# Varying a minibinder against a bacterial arsenate reductase

How does a small protein hold on to a surface that mixes bare backbone, greasy side chains and charged groups? Polar atoms must give up water to meet a partner, while nonpolar ones need a close fit. That is the problem on this target, a bacterial thioredoxin-coupled arsenate reductase of the LMWP family, where the site spans a strand edge and an acidic helix.

The target sequence: MNQNKKQQTIVFVCTENACRSQMAEAFAKILKNSGIEVYSAGSKPTGKINQQTILSMKALNYDMGKHSSSGMDALPEITFDWLVTMGCGEQCPSIQAKYRVVWNIPDPKNMDPADFDWVRDLIQENVTHLIKAIQNNSTDT

The starting binder, 65 residues long: HIQIKKYTRVRVKAIDKGEEEILLMNFQKEKEWKEFLKEVLEKDEKDPDFKILSIEISEKILIQN

Predicted structure:
Amino acid sequence: MNQNKKQQTIVFVCTENACRSQMAEAFAKILKNSGIEVYSAGSKPTGKINQQTILSMKALNYDMGKHSSSGMDALPEITFDWLVTMGCGEQCPSIQAKYRVVWNIPDPKNMDPADFDWVRDLIQENVTHLIKAIQNNSTDT
Amino acid sequence: HIQIKKYTRVRVKAIDKGEEEILLMNFQKEKEWKEFLKEVLEKDEKDPDFKILSIEISEKILIQN
């Protein structure tokens, strides 16, 4: 019996929390088991999810209606197991984490829908690999 | 229409200022990932707080319908 079973926490951070980290959070929520809690935040949040994010995720039958754009001050004050950053400069040093992962995902905000969807699919691939690694107790992300 | 996107994935596991860090980078062009690799190797050489643990380079294919 695994006596050290505990909740794993993941936070996805990009600049505005309107495209990249929102899609990452969505895919992680789709894929995770109950042992994983998923968060997202922006280093400079707009407060509004980008309309193309909503449309792109709706094409995959995911409703972004419960998501919101928020800053890092809305996150719980804990040490996360995983911090994943996407284009928010160097890093987000105010967030404590055991493992820090950097993804060089370009900001899709001004891309046409086809290129936006390619960014979404890259994020989905990265999140899929990450969630599977965590659920197998691996740091090989 | 089926769209195929090829890219190179570079995964760098490192210690930076005592903390584990994973840089997971996707590049479409060879020049881009070789430049990134050069920057990481230079940082390992010059920054005493940064130490590479491993580098993995792989080719990926993403198919979109």
């Amino acid at each position: 019996m695994n006596q050290n079973k505990k909740q794993q926490t993941i936070v996805f951070v990009c600049t505005e929390n309107a495209c990249r980290s929102q899609m990452a959070e969505a895919f992680a929520k789709i894929l995770k088991n109950s042992g994983i809690e998923v968060y997202s935040a922006g280093s400079k949040p707009t407060g509004k999810i980008n309309q193309q994010t909503i449309l792109s995720m709706k094409a995959l039958n995911y409703d972004m209606g419960k998501h919101s754009s928020s800053g890092m001050d809305a996150l719980p004050e804990i040490t996360f197991d995983w911090l994943v950053t996407m284009g928010c400069g160097e890093q987000c040093p105010s967030i404590q984490a055991k493992y820090r992962v950097v993804w060089n995902i370009p900001d899709p905000k001004n891309m046409d829908p086809a290129d936006f969807d390619w960014v979404r699919d890259l994020i989905q691939e990265n999140v899929t690999h990450l969630i599977k690694a965590i659920q197998n107790n691996s740091t090989d992300t | 229409h089926i769209q195929i996107k090829k890219y190179t994935r570079v995964r760098v596991k490192a210690i930076d200022k005592g903390e584990e860090e994973i840089l997971l980078m996707n590049f479409q062009k060879e020049k881009e990932w070789k430049e990134f690799l050069k920057e990481v190797l230079e940082k390992d050489e010059k920054d005493p707080d940064f130490k590479i643990l491993s580098i993995e380079i792989s080719e990926k294919i993403l198919i979109q319908n």

All structures and binding effects here come from computed models of the complex, and none is measured. The binder's second strand initially pairs with the target's strand, while its first and third strands face the helix. Each step is compared with the reference, meaning the best design so far.

## K5R

Binder K5, on the first strand, rests against target W118. What does K5R do to predicted affinity?

It raises it, and K5R joins the reference. R5 keeps the W118 contact and adds a salt bridge to target D115. Arginine's longer reach and flat, charged tip probably let it serve both partners.

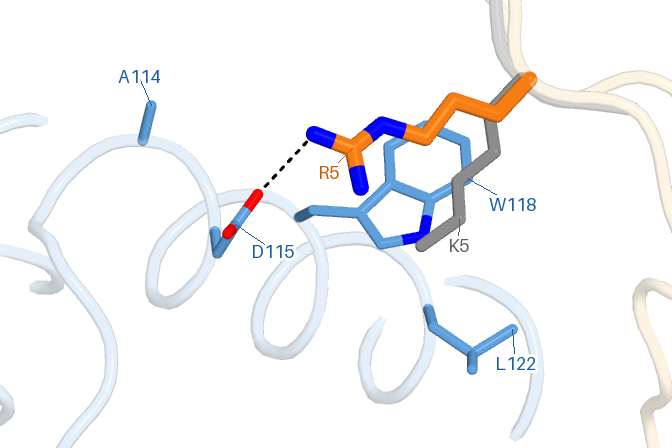
K5R with target A114, D115, W118 and L122; close-ups show the old side chain in gray, the new one in orange and target residues in blue. Only one of the repeated predictions is pictured each time, with dashes for its possible hydrogen bonds; the text counts only contacts that most of the models share.

## N26G

Binder N26, on the second strand, hydrogen-bonds through its backbone to target N104. Can N26G be expected to benefit binding?

No, it is predicted to be highly detrimental, and the binder has no reliable placement. Glycine could make the same backbone bond, so its flexibility or missing side chain may be responsible.

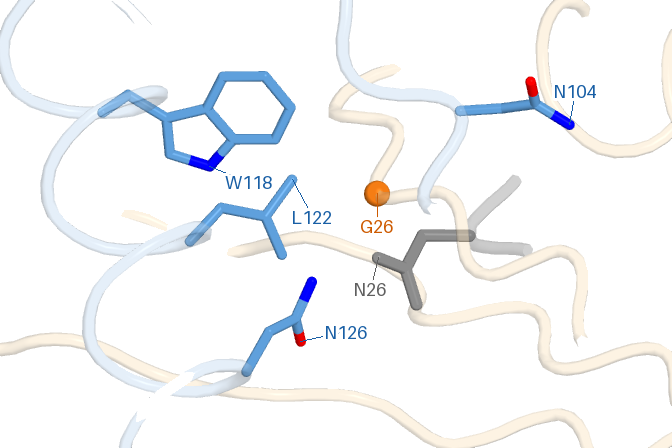
N26G with target N104, W118, L122 and N126.

## N26Y

The reference keeps N26 and its backbone bond to target N104. Does N26Y make a weaker binder in the model?

Yes, a far weaker one, with no dependable docking arrangement. Since both shrinking and enlarging this residue fail, asparagine's compact polar shape may suit the position. N26 stays.

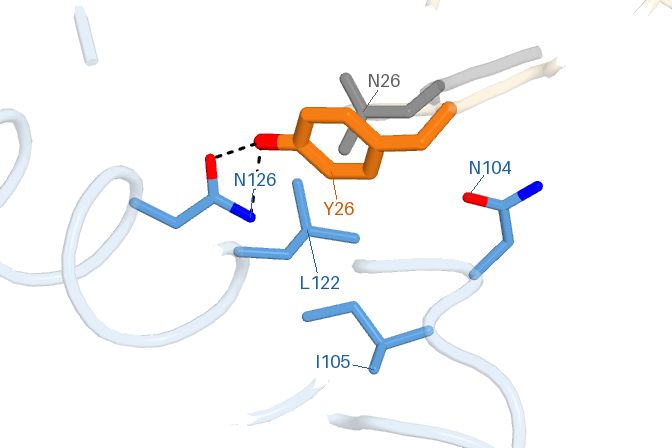
N26Y with target N104, I105, L122 and N126.

## E20Q and F27H

On the binder's second strand, E20 grazes target Y99 and R100, and F27 grazes target N104. Is E20Q with F27H a predicted improvement?

No, it is a large step backward, and both are dropped. The modelled complex becomes uncertain. Such light original contacts do not explain this, and neither mutation can be blamed alone.

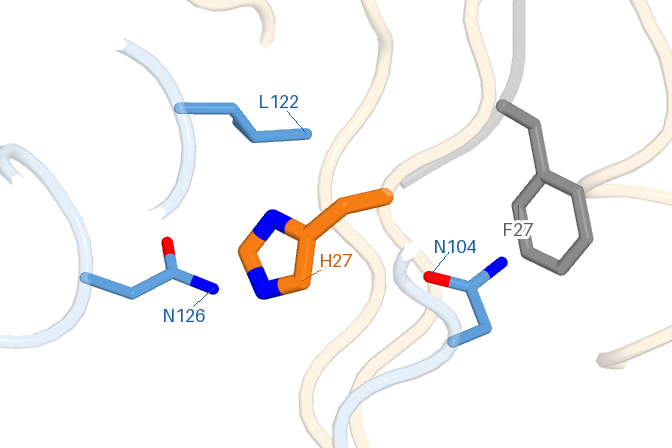
F27H, overlaid on the reference pose, with target N104, L122 and N126.

## R9H

Binder R9 reaches from the first strand to hydrogen-bond with target N126. Is R9H good or bad for predicted binding?

Very bad, and the binder finds no convincing position. Histidine is shorter and mostly neutral, so it may lack the reach or charge that suits this acidic helix.

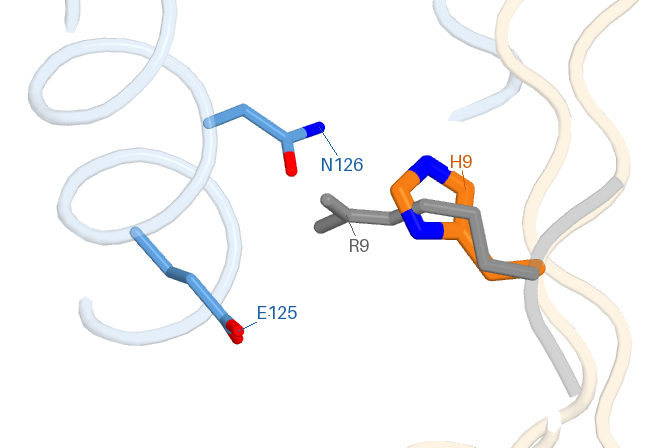
R9H with target E125 and N126.

## R9Y

The reference still has R9 bonded to target N126. How does R9Y change modelled binding?

It erodes it severely, again leaving the placement unresolved. Both ring replacements can form hydrogen bonds, which suggests that arginine's flexible length or positive charge matters too. R9 stays.

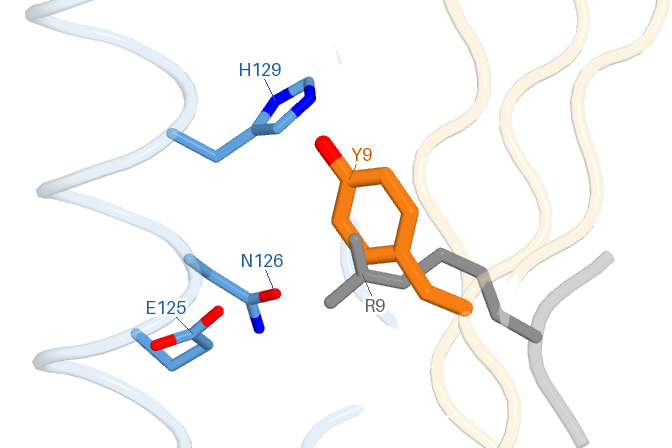
R9Y with target E125, N126 and H129.

## E21W and K60L

Binder E21, on the second strand, only brushes target R100 and V102, while K60, on the third, has no lasting contact. What do E21W and K60L do to predicted affinity?

They raise it greatly, and both are carried forward. W21 lies against target Q91, R100 and V102. Binder L60 and L62 now both meet target E125, which loses a hydrogen bond to binder Y7.

Tryptophan offers a broad face to arginine and valine, and leucine can cover the carbon stem of glutamate. Added packing is thus a plausible cause, though each mutation's share is unknown.

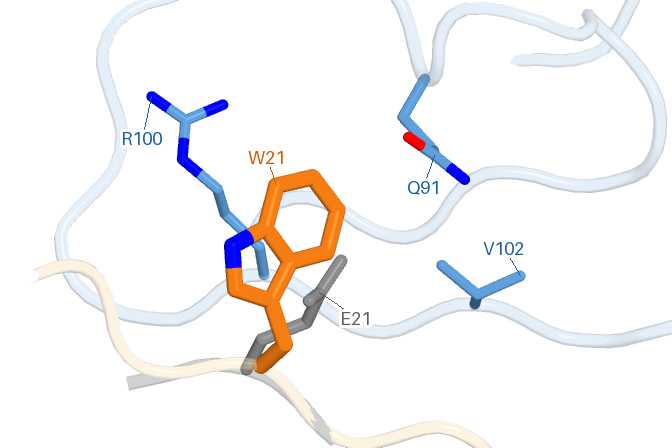
E21W with target Q91, R100 and V102.

## R5F and N26L

Binder R5 pairs with target D115 and leans on W118, while binder N26 makes its backbone bond to target N104. Are R5F and N26L together likely to help engagement?

No, they are computed to harm it badly, and neither is kept. No trustworthy complex emerges. Phenylalanine cannot form the salt bridge, and position 26 has already proved sensitive, so either could contribute.

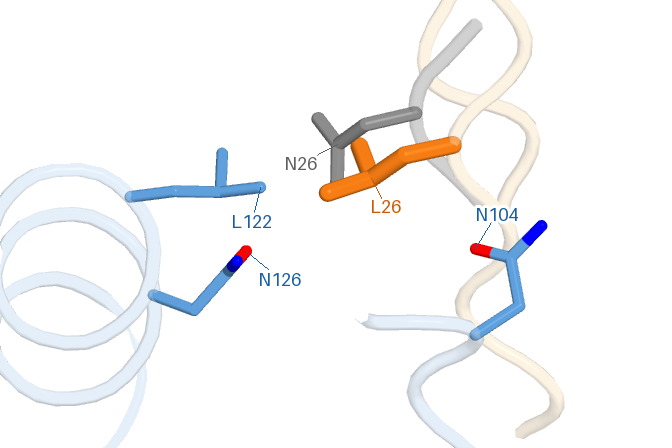
N26L with target N104, L122 and N126.

## Q64V

Binder Q64, on the third strand, touches target W118 and hydrogen-bonds to target D121 and the backbone of D117. Is Q64V predicted to weaken binding?

Yes, it weakens it, so Q64 stays. Valine still touches W118, but its side chain cannot make hydrogen bonds, which probably accounts for the loss.

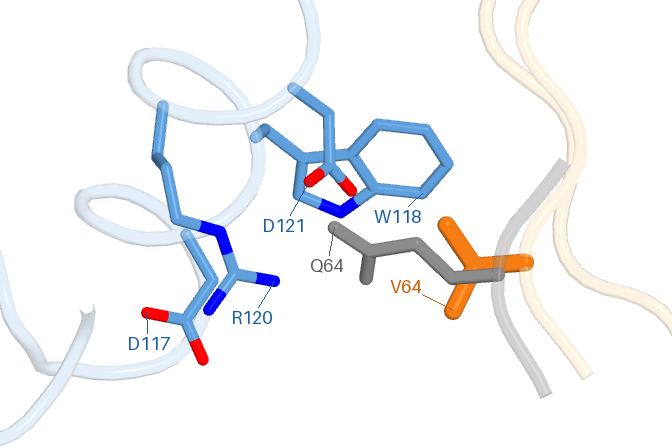
Q64V with target D117, W118, R120 and D121.

## L23M and L62A

Binder L23, on the second strand, contacts target V102. Binder L62, on the third, nestles among target W118, D121, L122 and E125. Should L23M with L62A improve on the reference?

No, the prediction is far worse, and both leucines remain. M23 only skims V102, and A62 only skims W118. Binder Q3, Y7 and L60 lose their packing on the helix, although binder K13 gains a hydrogen bond to the backbone of target T139. Alanine probably leaves a gap, but methionine may also fit poorly.

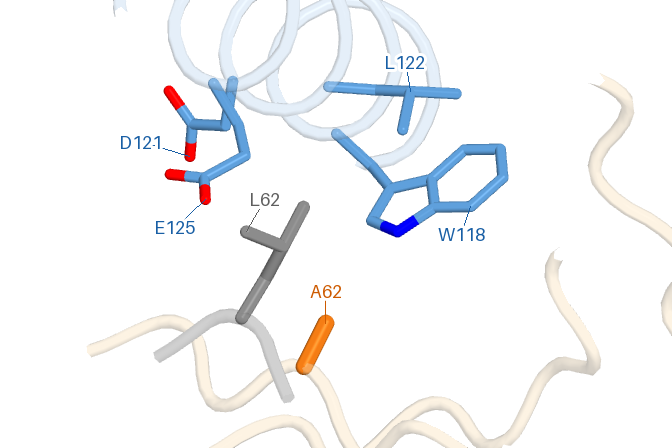
L62A with target W118, D121, L122 and E125.

## Y7F and I22H

Binder Y7, on the first strand, sits against target L122. Binder I22, on the second, touches target V101 and pairs backbone to backbone with R100 and V102. Good or bad for modelled binding: Y7F with I22H?

Decidedly bad, with no credible pose, so the pair is set aside. A polar ring replacing strand-friendly isoleucine may upset the pairing, though the lost tyrosine hydroxyl cannot be ruled out.

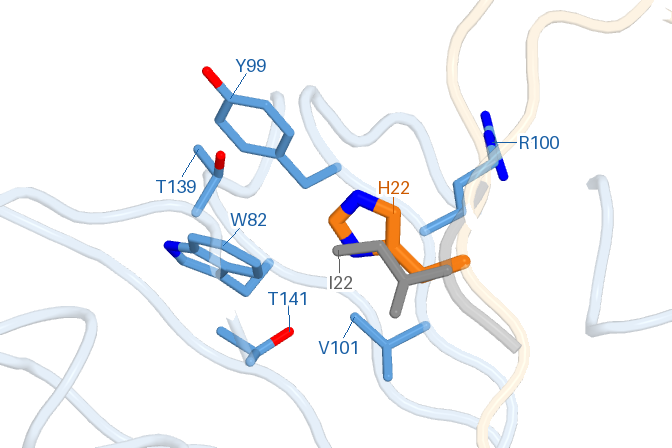
I22H, overlaid on the reference pose, with target W82, Y99, R100, V101, T139 and T141.

## Q3K and Q64R

Binder Q3, on the first strand, touches target W118. So does binder Q64, alongside its bonds to target D117 and D121. How do Q3K and Q64R change predicted binding?

They leave it about the same, and the reference stands. Both new residues touch W118. R64 keeps the bond to D117's backbone, packs against that residue and forms a salt bridge with D121, but it also approaches the positive target R120. Attraction and repulsion may cancel, or the two mutations may offset each other.

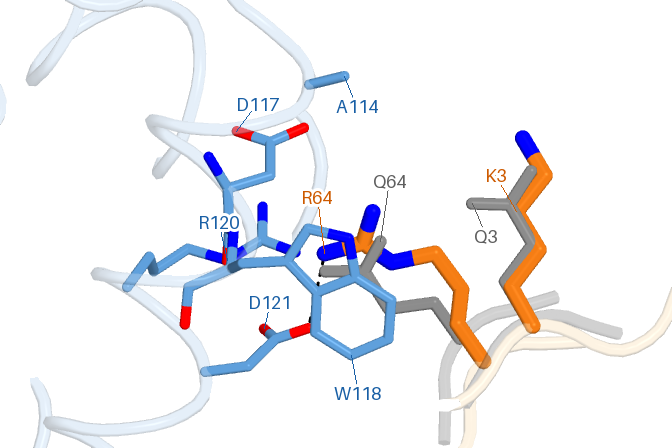
Q64R and Q3K with target A114, D117, W118, R120 and D121.

## Q64F

Binder Q64 still links target D117, W118 and D121. What does Q64F do to computed affinity?

It lowers it sharply and is discarded. The ring contacts W118 and D121 without hydrogen bonds, and binder Y7 loses its contact with target L122. Taken with valine and arginine, this suggests that position 64 needs a hydrogen-bond donor as well as packing.

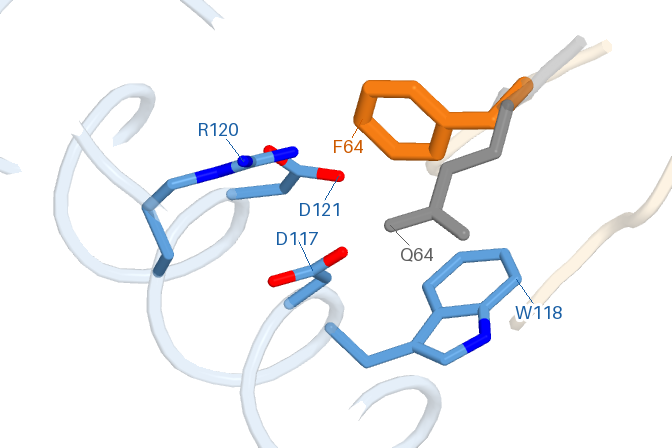
Q64F with target D117, W118, R120 and D121.

## R11I

Binder R11, on the first strand, touches the target's last residue, T141, and hydrogen-bonds to its backbone. Can R11I be regarded as beneficial in the model?

Yes, and it enters the reference. I11 makes only glancing contact with target H129, but binder L24 now packs against H129, and binder N26 gains a hydrogen bond to target N126. The benefit may be indirect: isoleucine favors strands, and releasing the target's tail could let the sheet settle against the helix.

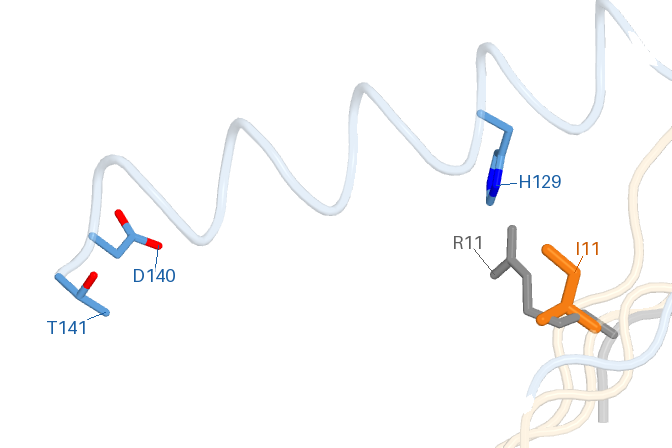
R11I with target H129, D140 and T141.

## L62S and I63Q

Binder L62 contacts target W118, D121, L122 and E125, while its neighbor I63 scarcely reaches W118. Are L62S and I63Q expected to make a weaker binder?

Yes, much weaker, and neither is retained. S62 just brushes W118, and Q63 has no stable contact. Binder Q28 gains contact with W118, but binder Q3, R9 and L24 lose their respective links to target W118, N126 and H129. Small, polar serine probably cannot fill leucine's place, although I63Q may contribute.

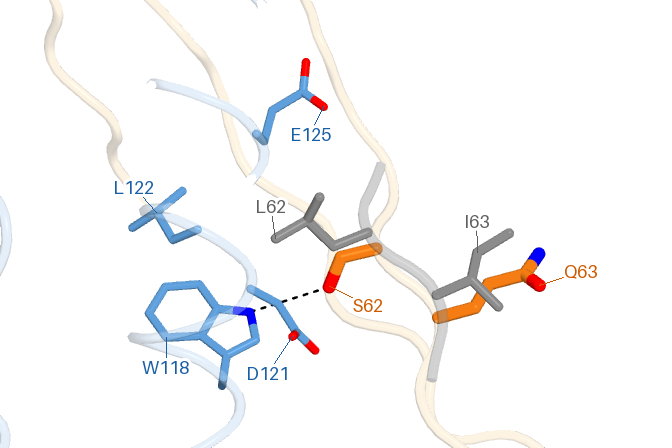
L62S and I63Q with target W118, D121, L122 and E125.

## L62K and I63V

Binder L62 again starts among target W118, D121, L122 and E125, with binder I63 at the fringe of W118. Is L62K with I63V predicted to improve on the reference?

No, it falls far behind. K62 touches W118 and D121 but misses L122 and E125, and V63 makes no consistent contact. Binder Y7 gains packing with W118 and a hydrogen bond to E125, while binder Q3, L24 and N26 lose packing on the helix.

Even beside acidic residues, lysine seems a poor substitute for leucine's branched nonpolar shape. Every change at position 62 comes with a second mutation, however, so this remains an inference.

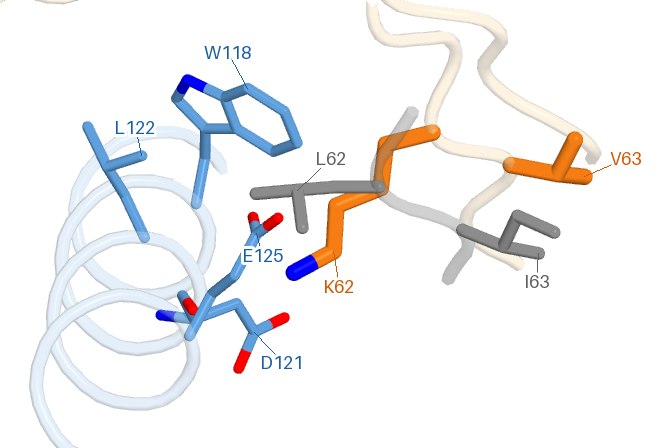
L62K and I63V with target W118, D121, L122 and E125.

## What this target wants from a binder

The best design carries K5R, R11I, E21W and K60L. Its predicted binding is far better than the start's, and its interface is modelled with confidence.

Its sequence: HIQIRKYTRVIVKAIDKGEEWILLMNFQKEKEWKEFLKEVLEKDEKDPDFKILSIEISELILIQN

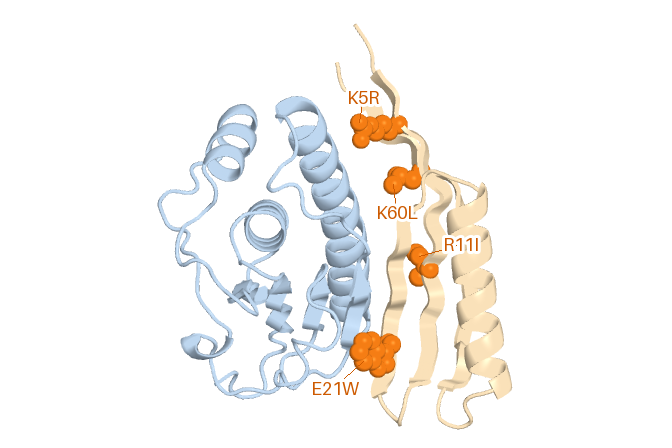
The final complex, with the target in pale blue, the binder in pale orange and the side chains that differ from the start as orange spheres.

The predictions favor a binder that extends the target's sheet, with the backbones of binder positions 20, 22, 24 and 26 bonding to target R100, V102 and N104. Nonpolar binder residues W21, I22, L23 and L24 pack around this seam, and asparagine is preferred at 26.

Along the helix, they favor binder arginines at 5, for target D115 and W118, and at 9, for target E125 and N126. Leucines appear to suit binder positions 60 and 62, a hydrogen-bond donor suits 64, and isoleucine beats arginine at 11.

The models argue against histidine or tyrosine at binder position 9, glycine or tyrosine at 26, and purely nonpolar side chains at 64. Less certainly, because the evidence comes from paired mutations, they also disfavor histidine at 22 and small or charged residues at 62.